# Fitting helices to a DUF3060 sheet

How does a helix grip a surface that offers so few large side chains? The site on this DUF3060 domain-containing protein from Sphingomonadales is mostly β-strand, rich in glycine and alanine and bordered by charges. A 94-residue minibinder meets it chiefly through helices 1 and 4.

Target: MRLIRRVTVMAVAAVGLASLSAYAQDSFQGAGQNSQLDCAGKSAEIVGADNDLVITGACQRLEIQGASNRIRVDMAKNGIIEVTGASNTIHWTTPDGSRPRLRVTGAANRISGKAR

Starting binder: DNVVDKEQLLKFQRRLAQILKEIAEEIGDKELKELAKKFEELAKKEDLSEEAVEVTKKIIERLRKVSEDKDVKSFIKLLEAFIEILKMYIEQNQ

Modelled complex:
Amino acid sequence: MRLIRRVTVMAVAAVGLASLSAYAQDSFQGAGQNSQLDCAGKSAEIVGADNDLVITGACQRLEIQGASNRIRVDMAKNGIIEVTGASNTIHWTTPDGSRPRLRVTGAANRISGKAR
Amino acid sequence: DNVVDKEQLLKFQRRLAQILKEIAEEIGDKELKELAKKFEELAKKEDLSEEAVEVTKKIIERLRKVSEDKDVKSFIKLLEAFIEILKMYIEQNQ
């Protein structure tokens, strides 16, 4: 049963009009998934638990509502990471190693990073 | 700092209400559907009180009884995180 594996906006990229949806924020909702997402220089929203995600595309904003996720994310310079949840591990990279702005609500979240 | 951001917590509550509604429909359990409806009502009212804690605990208990699905077990972790943050919020505003 794939109850939490709902609607990934990035999966809509299957059609020519998918180029228009490239301006929409990407969103991912999943449980226990190994996936790769592309911010396309914009934003990603992650909802779920026990996911292992690689997020590319120099994200300006990453929002996580989750538990026990492991996330590797390519962030734009001066980007923002927002986390609501518990026990998420987020490893960010930026072009120069500069730290994204952080808004974190919850417990036992670990956020660290380095230069690309 | 352990300051709970109310806006982040309310957004989490609304997202959990959406997911729980879907889970309840797919499982088909009557009690779980009633609990999901109550959780949705609390989210709409932006209710972050002990009632929200208690309803969430009942949902976790029911989910464990009616499902052994691995994805449902993962969703329970989200609900447990919500309870943890909600308790922090309640303590913050006493």

Nothing here is measured; both structures and outcomes are computed. Each variant edits the binder and is compared with the parent, the best design so far.

## Helix 4 and the site's edge

Binder A81 rests on target G85. What does A81Y do?

Prediction: It is severely damaging, and no reliable binding pose emerges. Tyrosine probably lacks room so close to the strand.

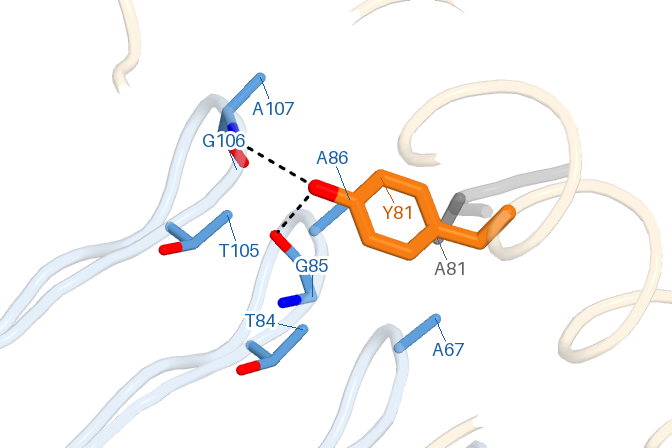
A81Y near target G85 and A86, with the old side chain gray, the new one orange and target residues blue. These views use one predicted model apiece and draw its polar contacts as dashes; the discussion ignores those that don't recur across predictions.

Binder S74 hydrogen-bonds to target D50, while L78 covers target G48, A49 and G66. How do S74H and L78N fare together?

Prediction: The modelled interface deteriorates. Histidine keeps the bond and adds target A31 and G32; asparagine leaves G66 and bonds to the target's A67 backbone. Lost nonpolar cover may be responsible, though the edits are not separated here.

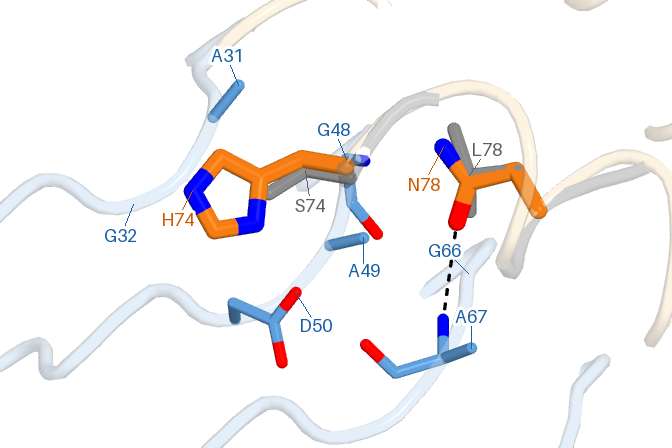
S74H and L78N with target A31, G48, A49, D50 and A67.

On helix 1, I23 touches target L3. Does I23L matter?

Prediction: It is tolerated, with little change, and the parent stays. Leucine reaches the same L3, suggesting that either shape serves.

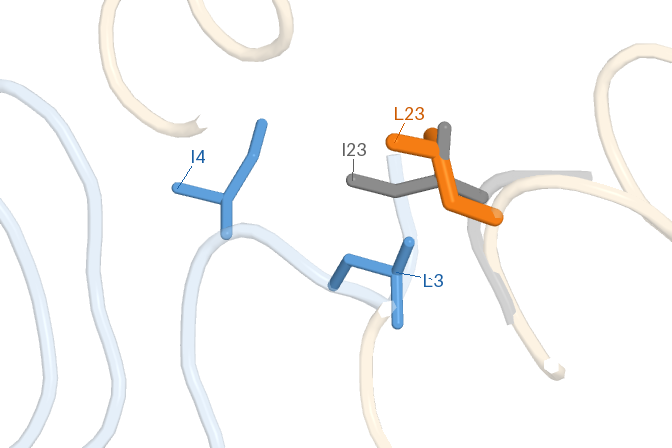
I23L beside target L3 and I4.

Binder D71, early in helix 4, lies against target A31. What follows from D71E?

Prediction: This is a better predicted binder and becomes the parent. Glutamate still touches A31, so the contacts do not explain the gain.

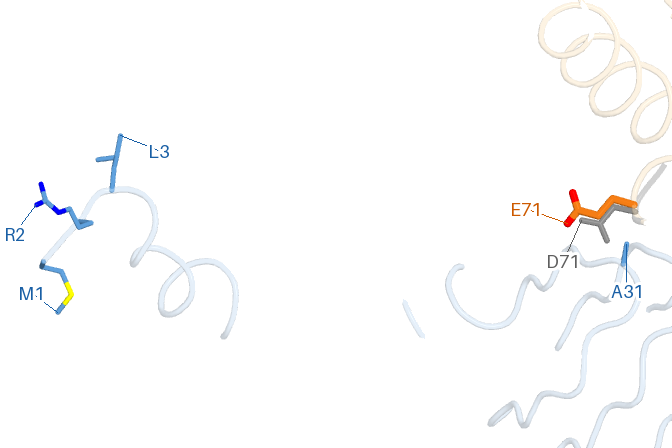
D71E with target M1, L3 and A31.

## The central strands

Binder F12, on helix 1, lies across target Q65 and T84. What happens with F12T?

Prediction: Predicted affinity decreases sharply. Threonine touches T84 and hydrogen-bonds to Q65, but this apparently cannot replace a broad ring.

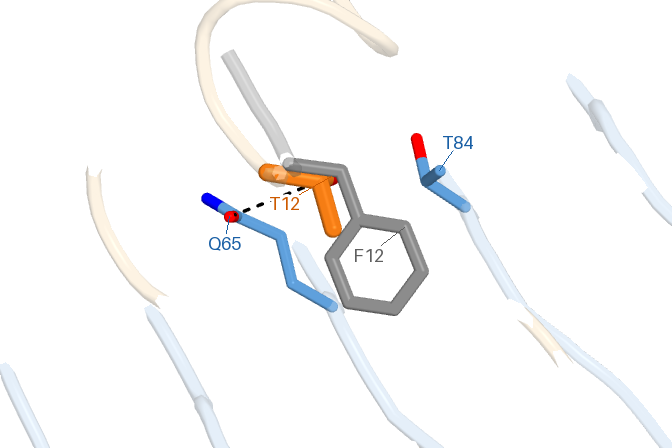
F12T with target Q65 and T84.

Return to A81, over target G85. How does a flexible side chain fare in A81M?

Prediction: It is very harmful. Methionine spreads over target G66, A67, G85 and A86, while binder Q8 and I85 lose target T84. As with tyrosine, bulk probably keeps the helix from settling.

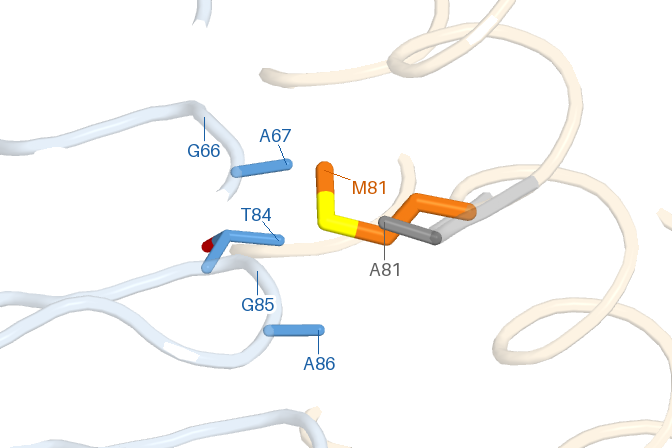
A81M among target G66, A67, G85 and A86.

Binder R15 pairs with target E45 and touches V47; binder K77 pairs with target D50. What do R15Y and K77E do?

Prediction: The variant is a much poorer predicted binder. Tyrosine hydrogen-bonds to E45 and glutamate to target S68, but both salt bridges vanish and E77 sits near the like-charged D50. Either edit could be responsible.

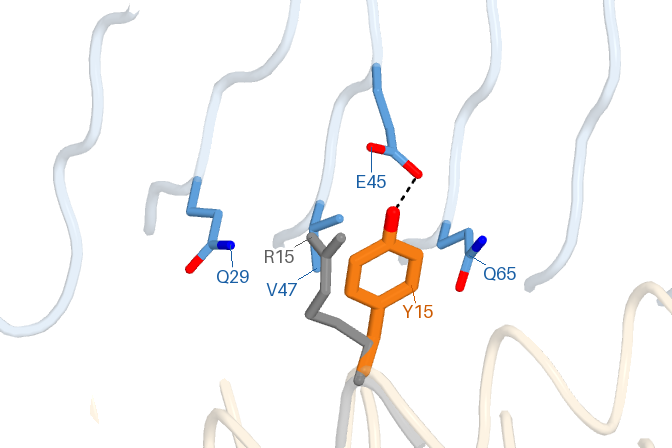
R15Y with target Q29, E45, V47 and Q65.

## Around target A49 and D50

In this parent, S74 meets target A31 and D50, and L78 spans target G48, A49, G66 and A67. What about S74H with L78S?

Prediction: Predicted affinity decreases. Histidine again keeps the D50 bond, while serine makes only a hydrogen bond to the G48 backbone. Uncovering the patch plausibly costs more than this returns, although histidine may contribute.

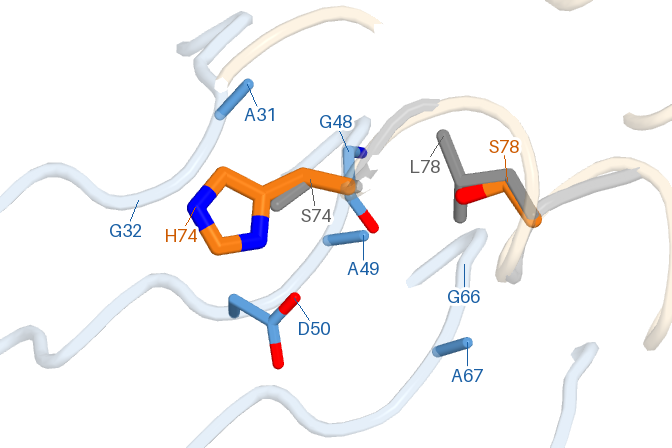
S74H and L78S near target G48, A49 and D50, with the old binder laid onto the new pose.

Binder L78 covers that same patch, while E91 has no lasting target contact. How does L78E with E91A fare?

Prediction: The modelled interface deteriorates badly. Glutamate retains only target G48 and A49, and A91 makes no lasting contact either. Burying a charge is the likely cost, though neither edit is tested alone.

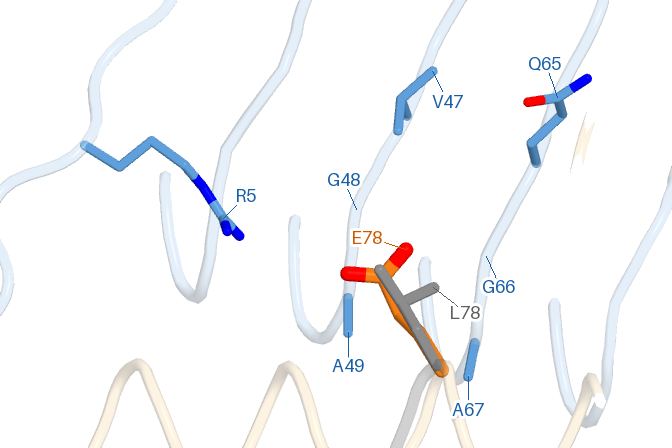
L78E with target G48, A49, G66 and A67.

Binder S74 touches target A31 and bonds to D50. What does S74D do by itself?

Prediction: It is strongly damaging. Aspartate bonds to the target's G32 backbone but loses the D50 bond, and the two neighboring acids probably repel.

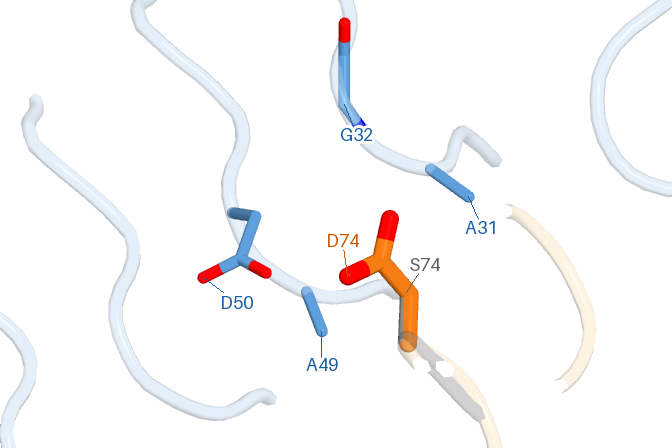
S74D with target A31, G32, A49 and D50, with the old binder laid onto the new pose.

## Helix 1 and the loop before it

Binder Q8 touches target T84 and hydrogen-bonds to target T105 and the R103 backbone. What comes of Q8M?

Prediction: Predicted affinity increases, and the edit carries forward. Methionine lies against target E82, V83, R103 and T105. Nonpolar packing seems worth more here than glutamine's hydrogen bonds, which must compete with water.

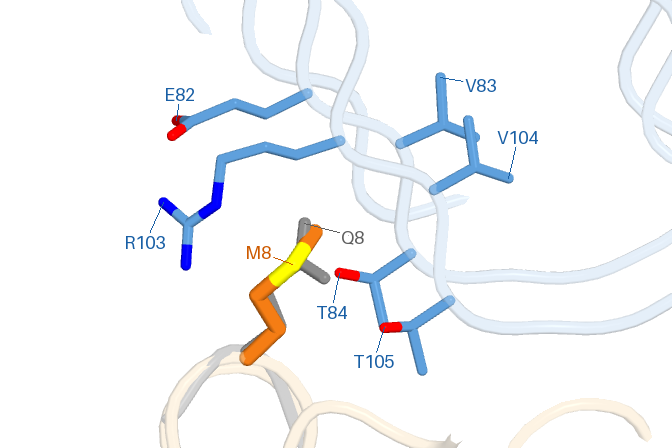
Q8M with target E82, V83, R103 and T105.

In the loop, binder D5 forms a salt bridge with target R103 and a backbone hydrogen bond with target T105. How about D5W?

Prediction: It is highly harmful. Tryptophan leans on R103 and the backbone bond survives, but the salt bridge goes and binder M8 loses T105. The charge pair probably anchors this end.

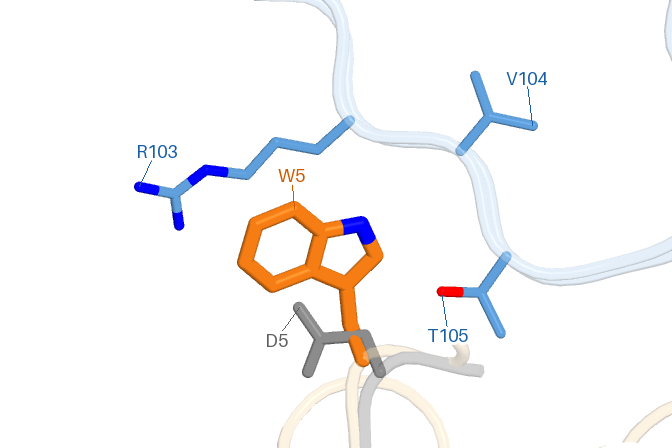
D5W with target R103, V104 and T105.

Binder I19 touches target Q29; F82, on helix 4, has no persistent target contact. What do I19L and F82L bring?

Prediction: The pair is advantageous and gives the new parent. L19 still meets Q29 and L82 makes no persistent contact, leaving the gain unexplained. Packing within the binder might matter, but neither edit can be credited alone.

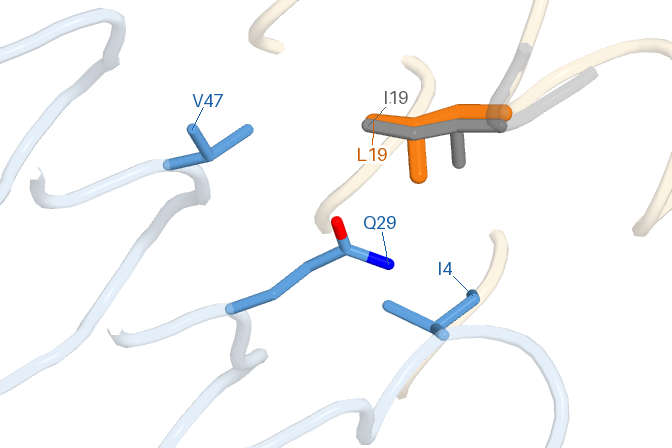
I19L with target I4, Q29 and V47.

## Along helix 4

Binder S74 now touches target A49 and bonds to D50, which also pairs with binder K77. What results from S74I with K77R?

Prediction: Predicted affinity decreases steeply. Arginine preserves the salt bridge, while isoleucine touches target A31 and A49 but cannot bond to D50. That loss is a plausible cause, although arginine is not cleared.

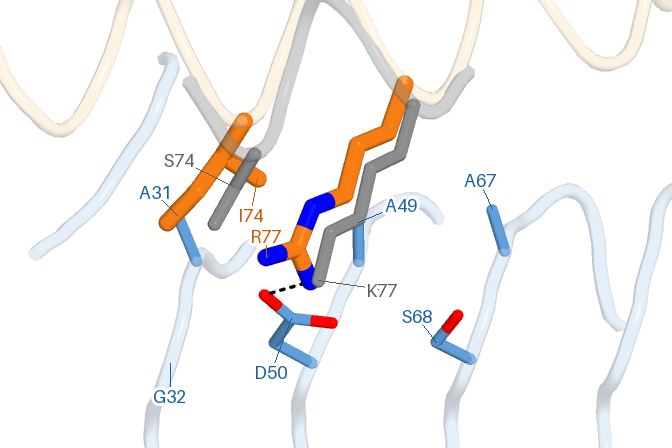
S74I and K77R with target A31, A49, D50 and S68.

Binder L78 still spans target G48, A49, G66 and A67. What does L78N do alone?

Prediction: It is a poorer predicted binder. Asparagine bonds to the A67 backbone but packs only against G48. Every polar replacement here covers less, suggesting that leucine's nonpolar surface is what counts.

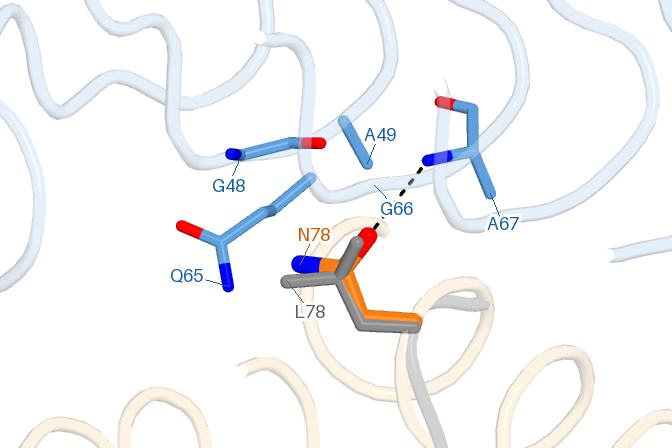
L78N with target G48, A49, G66 and A67.

Binder E84 touches target A107. What is the effect of E84L?

Prediction: It is harmless but brings no clear gain, so the parent stays. Leucine keeps the A107 contact, which seems indifferent to charge.

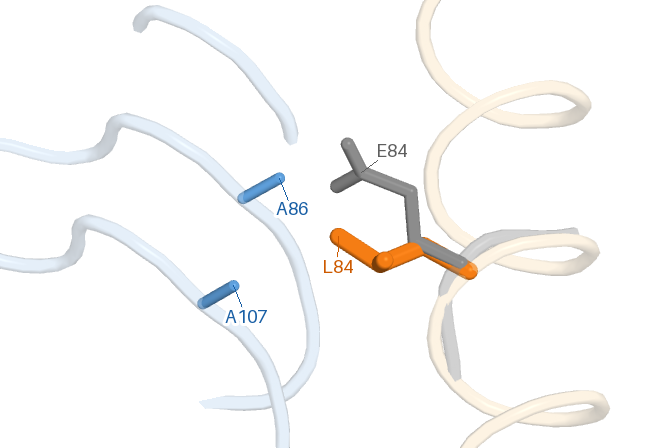
E84L beside target A86 and A107.

## The whole interface

The best design carries Q8M, I19L, D71E and F82L. It is a far better predicted binder than the start, with a confidently modelled interface.

Final binder: DNVVDKEMLLKFQRRLAQLLKEIAEEIGDKELKELAKKFEELAKKEDLSEEAVEVTKKIIERLRKVSEDKEVKSFIKLLEALIEILKMYIEQNQ

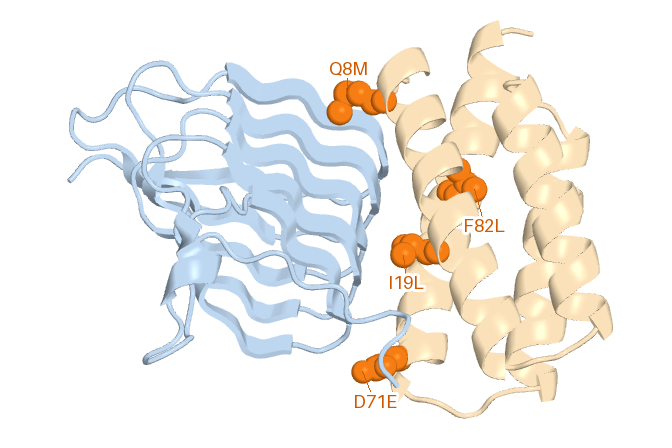
The final complex, with the target pale blue, the binder pale orange and side chains that differ from the start as orange spheres.

What does this target want? The predictions favor nonpolar cover on its strands: binder M8 near target V83 and T105, F12 across target Q65 and T84, and L78 over the glycine and alanine patch. Binder position 81 is best kept small above target G85, and position 74 favors serine bonded to target D50.

At the borders, the predictions favor complementary charge: binder D5 with target R103 and, judging from a joint edit, binder R15 and K77 with target E45 and D50. E71 and the L19/L82 pair are favored for unclear reasons, while positions 23 and 84 accept leucine. The models argue against bulk at 81, acids beside target D50, and trading the packing at 12 or 78 for a hydrogen bond.